# An antibody interface with fructose-6-phosphate aldolase

The target was fructose-6-phosphate aldolase from Bacteroidota: MYIIKVKGKAKIPDYIQLRDDNFVLIAYFRADRPLKNLDKYGLEGKEEALQEVINQLPFGKIQALDI

The starting antibody Fv, numbered sequentially along each chain, was: VH: EVQLVESGGGLVQPGGSLRLSCAASGFTLSDFDTNWVRQAPGKGLEWVGEIYSRSLGGTTHYAESVKGRFTISRDDSKNSLYLQMNSLKTEDTAVYYCARLHVDYFTDDPDLRYESPWGQGTTVTVSS VL: DIVMTQTPLSLSVTPGQPASISCKSSQSLGEDDVGPVLNWVLQKPGQSPQRLIYERSNRDSGVPDRFSGSGSGTDFTLKISRVEAEDVGVYYCMQHKRLTTFGQGTKLEIK

Structure prediction before any mutation:
């Protein structure tokens, strides 16, 4: 699974994308809101770890998600 | 200022091959996801496939109707996108467009992020 | 594949009257966040397609404010508050959540 932080513009907020091993989009959610519904991505119970990754993530750079 | 121009369409027999080209100007093609979309005569738009930006690994993805027969490639030195079409069928008869379909948030240039260029299209006719 | 279903497939409208086009997806296109992965595309007669609305409700540059997009989950709508002669063409919804698929198109005609 891969993660990328997307920089917003004007009234469009910053977003997070999760992508599968073929880089196909599987989730697209706001970076500035609480994490929820992570069970559908196999990340249940990893909210704090994922939030820490998001906080350190540079914009526009795809990275492997190893949590 | 951003532009896409298709070329390489023509008449081909069933089972034949054809290679389409798409030249980009005003932006670096490999910084964005780029798509092939086709439109059969009197029909709607059909997505053919996509090549992802370099930042997303440059992976290629295809509609089921063309998978295994069509190959998308990109030549960064020519700023050009290609569609290699093999084992052509009469149902592949269409106008073929190259396009940027959706917002690309990965670019550092916000003016280019929201551009959605489509080419003029190139016509492929598969007929006996 | 995510199937996009448009209704109506054809629409004839008197100039100055509103028009509404529905698009339904076979799967949810967004959680409960702003900006689901749904666009609207217009193809005017004899022209290449052009994006009209991105991420449900954002008008592209040069698109008049009489066009508005709305919806969430599986149900999306494009509205034209007052149809003008220049609005004729075929309107497509498209999703880009799981690869890309287009709706069948809605042909808008005057009268």
């Amino acid at each position: 699974m891969y993660i990328i932080k997307v920089k917003g513009k004007a009234k469009i907020p910053d977003y997070i994308q999760l992508r599968d091993d073929n880089f196909v989009l599987i989730a697209y959610f706001r970076a500035d809101r609480p994490l929820k519904n992570l069970d559908k991505y196999g990340l249940e119970g990893k909210e704090e770890a994922l939030q820490e990754v998001i906080n350190q993530l540079p914009f526009g750079k795809i990275q492997a998600l190893d949590i | 200022e951003v532009q896409l121009v298709e070329s390489g369409g023509g008449l081909v027999q069933p089972g034949g091959s054809l290679r389409l080209s798409c030249a980009a100007s005003g932006f670096t093609l490999s910084d964005f996801d780029t798509n092939w979309v086709r439109q059969a005569p009197g029909k709607g738009l059909e997505w053919v496939g996509e090549i992802y930006s370099r930042s997303l690994g440059g992976t290629t993805h295809y509609a089921e109707s063309v998978k295994g027969r069509f190959t998308i490639s990109r030549d960064d030195s020519k700023n050009s996108l290609y569609l290699q079409m093999n084992s052509l069928k009469t149902e592949d008869t269409a106008v073929y467009y190259c396009a940027r379909l959706h917002v690309d948030y990965f670019t550092d240039d916000p003016d280019l992020r929201y551009e959605s260029p489509w080419g003029q299209g190139t016509t492929v006719t598969v007929s006996s | 594949d995510i199937v996009m279903t448009q209704t109506p497939l054809s629409l004839s409208v008197t100039p100055g009257q509103p028009a509404s086009i529905s698009c339904k997806s076979s799967q949810s296109l967004g959680e409960d966040d702003v900006g689901p992965v749904l666009n609207w595309v217009l193809q005017k007669p004899g022209q290449s397609p052009q994006r009209l609305i991105y991420e449900r409700s954002n008008r592209d540059s040069g698109v008049p404010d009489r066009f508005s997009g709305s919806g969430s989950g599986t149900d999306f709508t494009l509205k034209i508050s007052r149809v003008e002669a220049e609005d004729v063409g075929v309107y497509y919804c498209m999703q880009h959540k799981r690869l890309t698929t287009f709706g069948q198109g809605t042909k808008l005609e005057i009268k």

All structures and outcomes here are computed predictions, unverified by experiment.

## CDR-H2, CDR-H3 and the light-chain loops

The first candidate changed heavy-chain tyrosine 52 to threonine in CDR-H2 and light-chain valine 37 to isoleucine in CDR-L1. Their original contacts were unknown, because the starting design, the current lead, could not be placed reliably on the target. The predicted outcome for target engagement was a loss. The candidate had no reliable placement either, so contacts could not explain why.

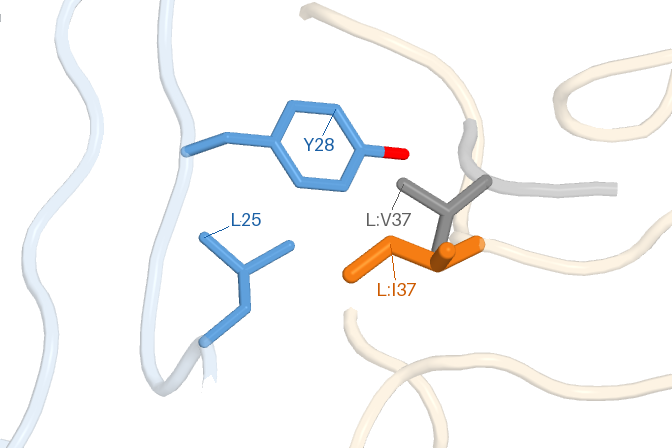
Light-chain valine 37 to isoleucine with target Leu25 and Tyr28; close-ups show the old side chain in gray, the new in orange and target residues in blue. The close-ups each come from a single predicted structure, whose polar contacts are dashed; only those that persist from model to model count as bonds in the text.

Next came heavy-chain aspartate 111 to glycine in CDR-H3. With this change in the binder, predicted affinity held, and the lead stayed. The acidic side chain seemed dispensable in this background.

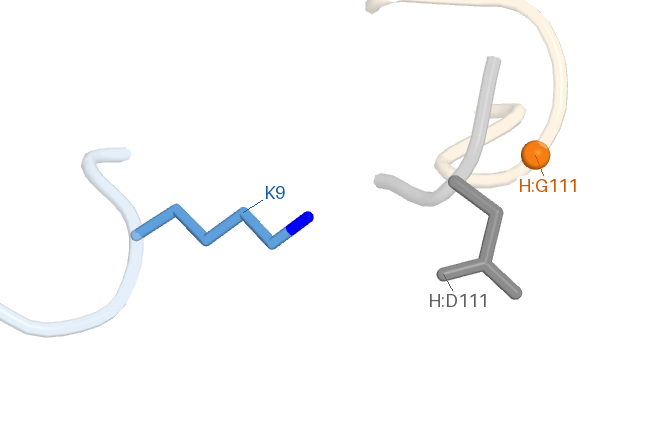
Heavy-chain aspartate 111 to glycine, with target Lys9.

Heavy-chain leucine 56 to tyrosine put an aromatic ring into CDR-H2. This form was predicted to perform worse than the current lead. Its position on the target remained uncertain, leaving the cause open.

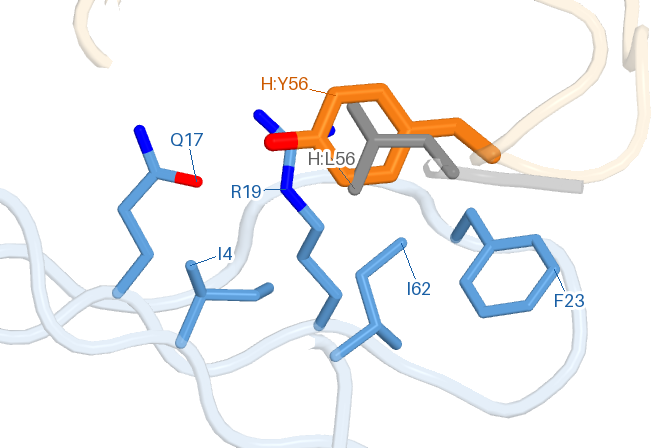
Heavy-chain leucine 56 to tyrosine, with target Ile4, Gln17, Arg19, Phe23 and Ile62.

Light-chain aspartate 33 to leucine exchanged a CDR-L1 charge for a hydrophobic group. The modelled grip loosened relative to the lead, with no dependable contacts to account for it.

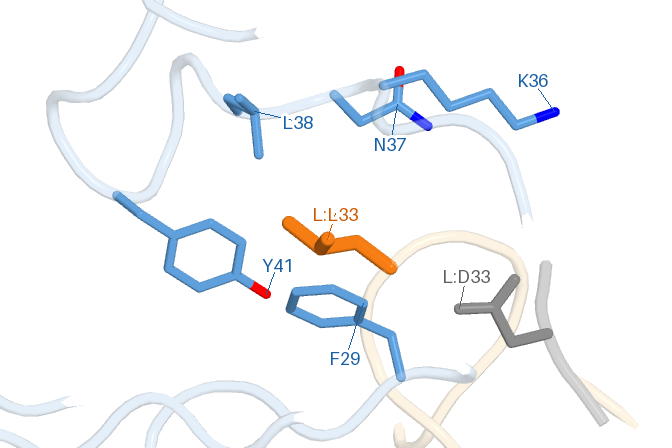
Light-chain aspartate 33 to leucine, with target Phe29, Lys36, Asn37 and Tyr41, the old binder overlaid on the new pose.

Heavy-chain aspartate 111 to glutamine was paired with light-chain arginine 98 to phenylalanine in CDR-L3. The computed result was poorer engagement than the lead's. The earlier tolerance of glycine at heavy-chain 111 cast suspicion on the phenylalanine, although glutamine might have behaved differently.

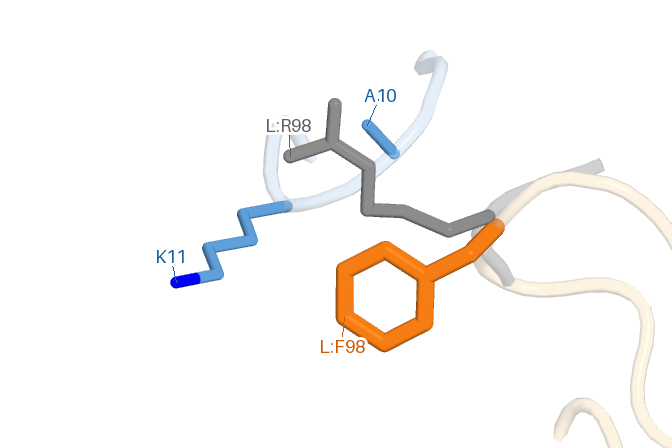
Light-chain arginine 98 to phenylalanine, with target Ala10 and Lys11, the old binder overlaid on the new pose.

Heavy-chain proline 110 to glutamine removed a backbone constraint from CDR-H3. Expected affinity stayed about level with the lead's, and the change was not kept. The proline's rigidity apparently mattered little here.

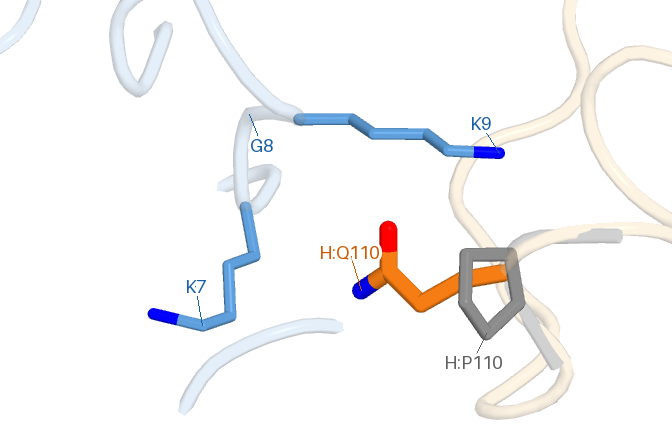
Heavy-chain proline 110 to glutamine, with target Lys7, Gly8 and Lys9.

Light-chain aspartate 33 to glutamate lengthened the side chain while preserving its charge. In the model, this form performed on a par with the current lead, plausibly because the chemistry was so similar. It was not carried forward.

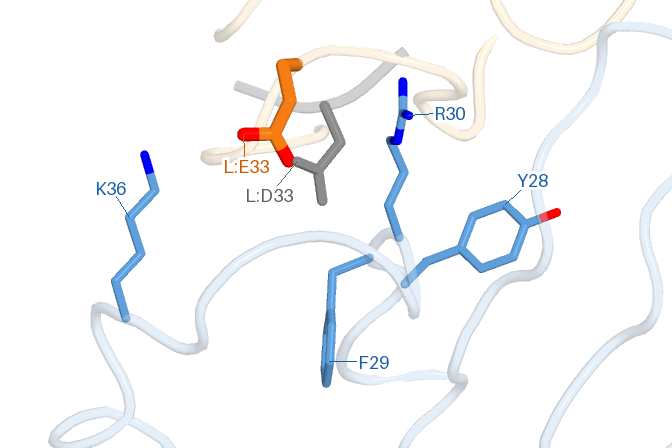
Light-chain aspartate 33 to glutamate, with target Tyr28, Phe29, Arg30 and Lys36.

Another candidate combined heavy-chain leucine 56 to methionine with heavy-chain tyrosine 114 to histidine in CDR-H3. Its predicted grip was looser than the lead's. Without a settled pose, the flexible methionine and the smaller ring were equally possible causes.

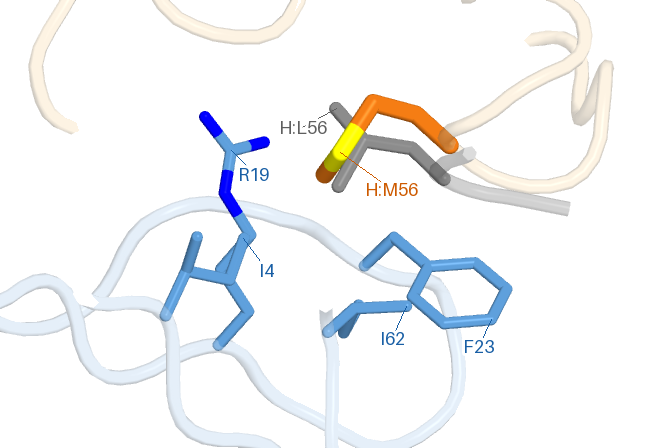
Heavy-chain leucine 56 to methionine, with target Ile4, Arg19, Phe23 and Ile62.

## Heavy-chain Tyr52 and light-chain Asp32

Heavy-chain tyrosine 52 to alanine cut the side chain back to a methyl group. The predicted effect on engagement was a loss against the lead. Because this change came alone, it suggested that the tyrosine contributed to packing or loop shape, though no contact could be assigned.

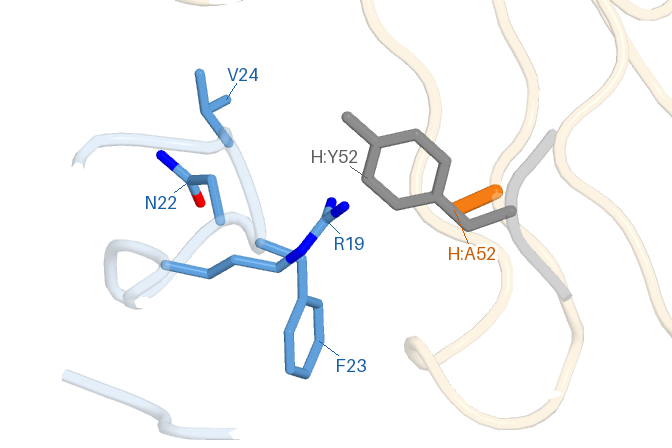
Heavy-chain tyrosine 52 to alanine, with target Arg19, Asn22, Phe23 and Val24.

When heavy-chain tyrosine 52 to isoleucine and heavy-chain serine 55 to leucine went into CDR-H2 together, computed affinity fell below the lead's. Aliphatic bulk may have been a poor substitute for the ring, but the second change confounded that reading.

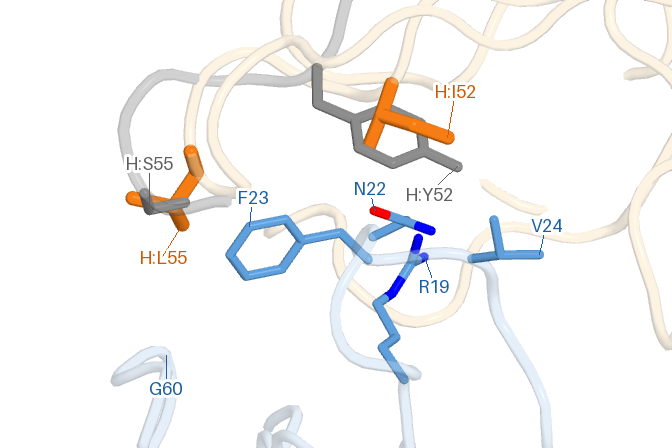
Heavy-chain tyrosine 52 to isoleucine and serine 55 to leucine, with target Arg19, Asn22, Phe23, Val24 and Gly60.

Light-chain aspartate 32 to tryptophan in CDR-L1 came with light-chain glutamate 55 to valine in CDR-L2. This form was expected to perform worse than the current lead. Either acid might have supplied a useful polar interaction, but the pose was too uncertain to tell.

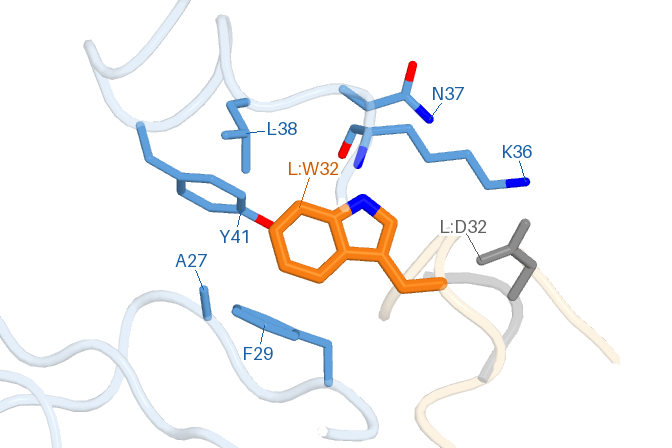
Light-chain aspartate 32 to tryptophan, with target Phe29, Lys36, Asn37 and Tyr41.

Heavy-chain tyrosine 52 to asparagine and light-chain valine 37 to tryptophan removed one aromatic side chain and introduced another. The modelled grip slackened compared with the lead's, and no trustworthy contacts separated the two effects.

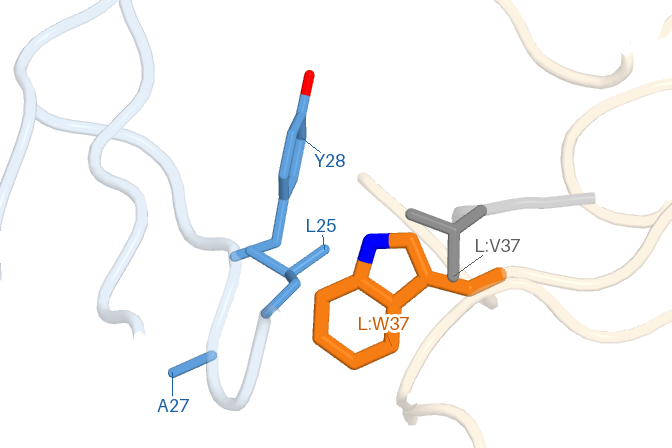
Light-chain valine 37 to tryptophan, with target Leu25, Ala27 and Tyr28.

Heavy-chain tyrosine 52 to glutamine and light-chain aspartate 32 to serine placed neutral polar groups at both sites. The computed outcome was a loss, so the starting design remained the lead. Placement was still unresolved, but every candidate lacking heavy-chain Tyr52 had fared worse, consistent with a role for its ring.

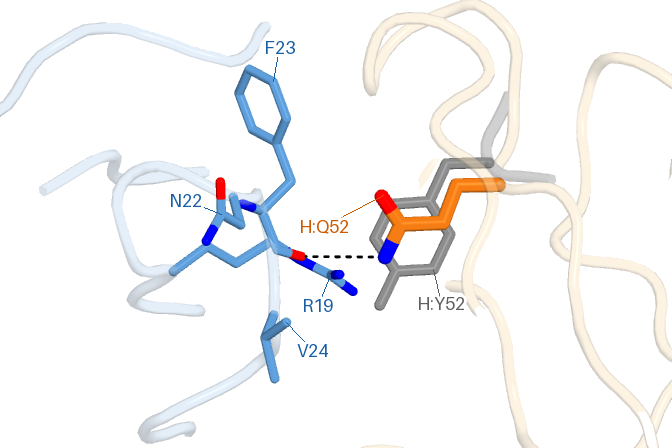
Heavy-chain tyrosine 52 to glutamine, with target Arg19, Asn22, Phe23 and Val24.

## Light-chain positions 97 and 98

The next candidate changed light-chain lysine 97 to leucine in CDR-L3, where the lysine's contacts were unknown. Predicted affinity rose sharply, and this became the current lead. The binder now adopted a well-defined pose, with light-chain Leu97 resting against target Leu25 and Ile26. Leucine probably suited this hydrophobic patch, where burying a charged lysine would have been costly.

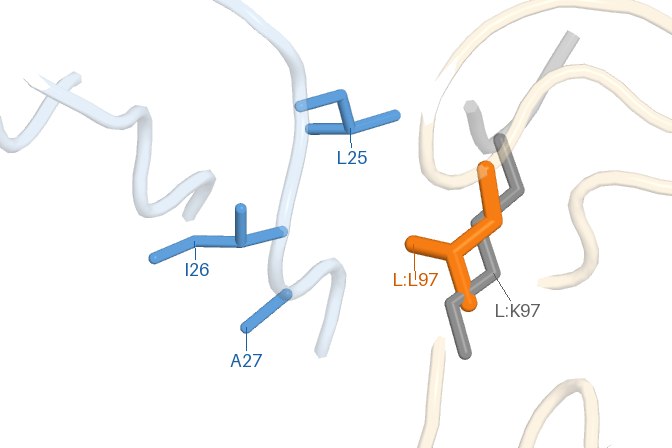
Light-chain lysine 97 to leucine, with target Leu25, Ile26 and Ala27.

On that background, light-chain aspartate 32 to glutamine was combined with light-chain arginine 98 to phenylalanine. The aspartate had formed a salt bridge with target Lys36. The arginine had lain against target Ile26 and shared a main-chain hydrogen bond with target Leu25. This form was predicted to perform far worse than the current lead and was dropped. It no longer had a reliable pose. Losing the charge pair, disturbing the CDR-L3 backbone, or both could have been responsible.

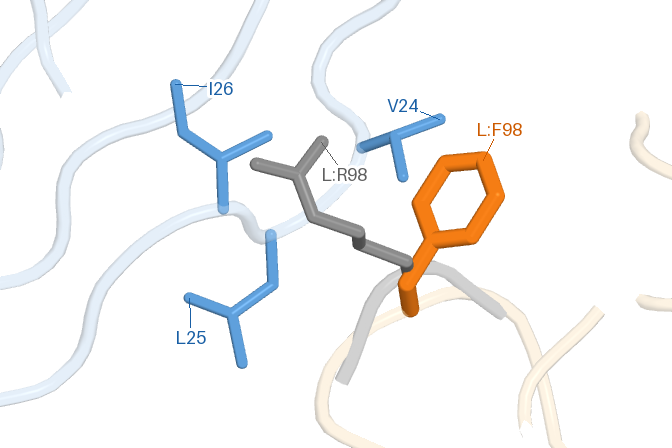
Light-chain arginine 98 to phenylalanine, with target Val24, Leu25 and Ile26, the variant overlaid on the earlier design's pose.

## Heavy-chain position 57 and CDR-L1

Heavy-chain glycine 57 to tryptophan in CDR-H2 was paired with light-chain aspartate 33 to lysine. The glycine had only grazed target Phe23, while the aspartate had rested against target Arg33. The modelled grip tightened, and both changes passed into the new lead.

Heavy-chain Trp57 packed against target Phe23 and Ile62, whereas light-chain Lys33 found no consistent partner. Elsewhere, heavy-chain Leu56 gained contact with target Ile62, and heavy-chain Tyr105 with target Gln17. Heavy-chain Tyr52 lost its contact with target Val24, heavy-chain Thr59 its hydrogen bond to the target Asn22 backbone, and light-chain Asp32 its salt bridge with target Lys36. Hydrophobic burial by the large indole plausibly outweighed these losses, although neither change was tested alone.

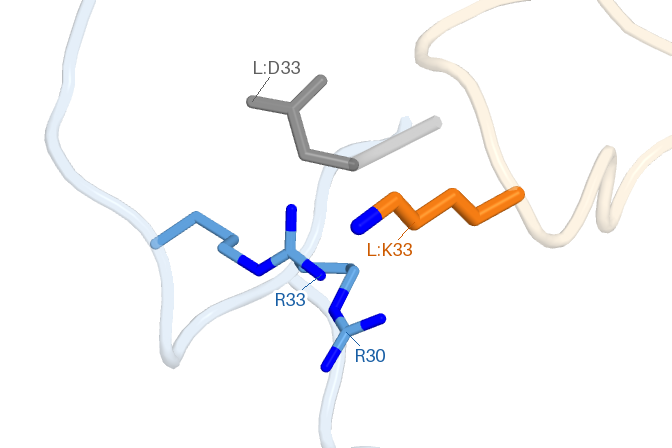
Light-chain aspartate 33 to lysine, with target Arg30 and Arg33, the old binder overlaid on the new pose.

Light-chain lysine 33 to aspartate was then combined with light-chain valine 34 to aspartate. The lysine had lacked a stable target contact, and the valine had only brushed target Pro13 and Tyr15. The predicted outcome for engagement was an improvement over the lead, and both changes were kept.

Light-chain Asp34 lay against target Tyr15 and hydrogen-bonded to it, light-chain Asp32 regained its salt bridge with target Lys36, and light-chain Asp33 made no lasting contact. A carboxylate can accept a hydrogen bond from tyrosine, as valine's side chain cannot, and a more acidic loop may also have suited the nearby basic target residues. The two changes' contributions could not be separated.

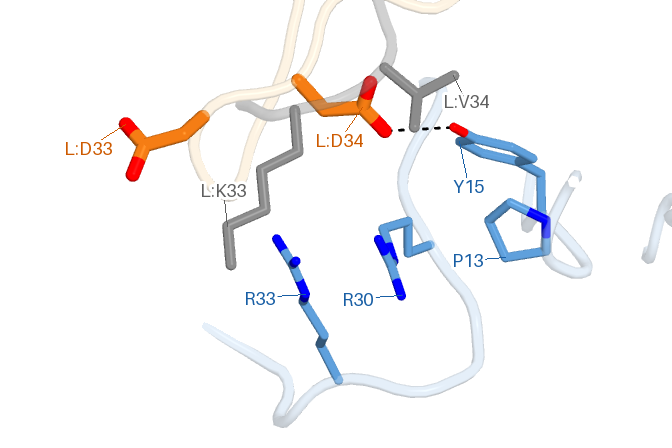
Light-chain valine 34 to aspartate and lysine 33 to aspartate, with target Pro13, Tyr15, Arg30 and Arg33.

## The whole interface

This last candidate was the best overall and was predicted to bind far better than the start. It differed from the start by heavy-chain Trp57 and light-chain Asp34 and Leu97.

Its sequence was: VH: EVQLVESGGGLVQPGGSLRLSCAASGFTLSDFDTNWVRQAPGKGLEWVGEIYSRSLWGTTHYAESVKGRFTISRDDSKNSLYLQMNSLKTEDTAVYYCARLHVDYFTDDPDLRYESPWGQGTTVTVSS VL: DIVMTQTPLSLSVTPGQPASISCKSSQSLGEDDDGPVLNWVLQKPGQSPQRLIYERSNRDSGVPDRFSGSGSGTDFTLKISRVEAEDVGVYYCMQHLRLTTFGQGTKLEIK

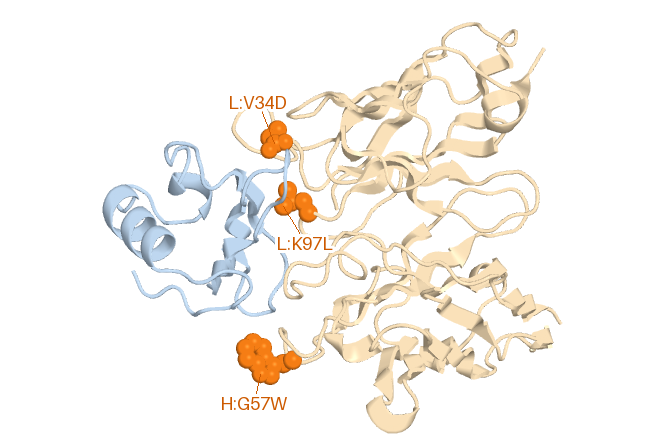
The final complex, with the target in pale blue, the binder in pale orange and side chains that differ from the start as orange spheres.

The predictions favored hydrophobic side chains at two target patches. The clearest case was leucine rather than lysine at light-chain 97, against target Leu25 and Ile26, beside the backbone hydrogen bond from light-chain Arg98. At the other patch, heavy-chain Tyr52 and Thr59 met target Phe23, heavy-chain Leu56 met target Ile62, and heavy-chain Trp57 spanned both.

They also favored an acidic CDR-L1. Light-chain Asp32 paired with target Lys36, and light-chain Asp34 bonded to target Tyr15. Light-chain Glu31, which was never varied, formed a salt bridge with target Lys40 and hydrogen bonds with target Asn37 and Tyr41.

Other modelled contacts lacked individual tests. Target Tyr28 was surrounded by heavy-chain Tyr105 and light-chain Pro36, Val37 and His96, and hydrogen-bonded to light-chain Glu55. Heavy-chain Phe106 covered target Ile4 and Gly60, while heavy-chain His61 and Arg113 bonded to the target backbone at Asn22 and Lys7, respectively.

In the starting background, single changes argued against alanine at heavy-chain 52, tyrosine at heavy-chain 56 and leucine at light-chain 33, while heavy-chain 110 and 111 each tolerated a substitution. Paired changes argued, less directly, against other replacements of heavy-chain Tyr52, removing the charge of light-chain Asp32, enlarging light-chain Val37 and placing phenylalanine at light-chain 98. Overall, the predictions favored leucine and aromatic rings over the target's hydrophobic patches, with carboxylates facing its lysines and tyrosine hydroxyls.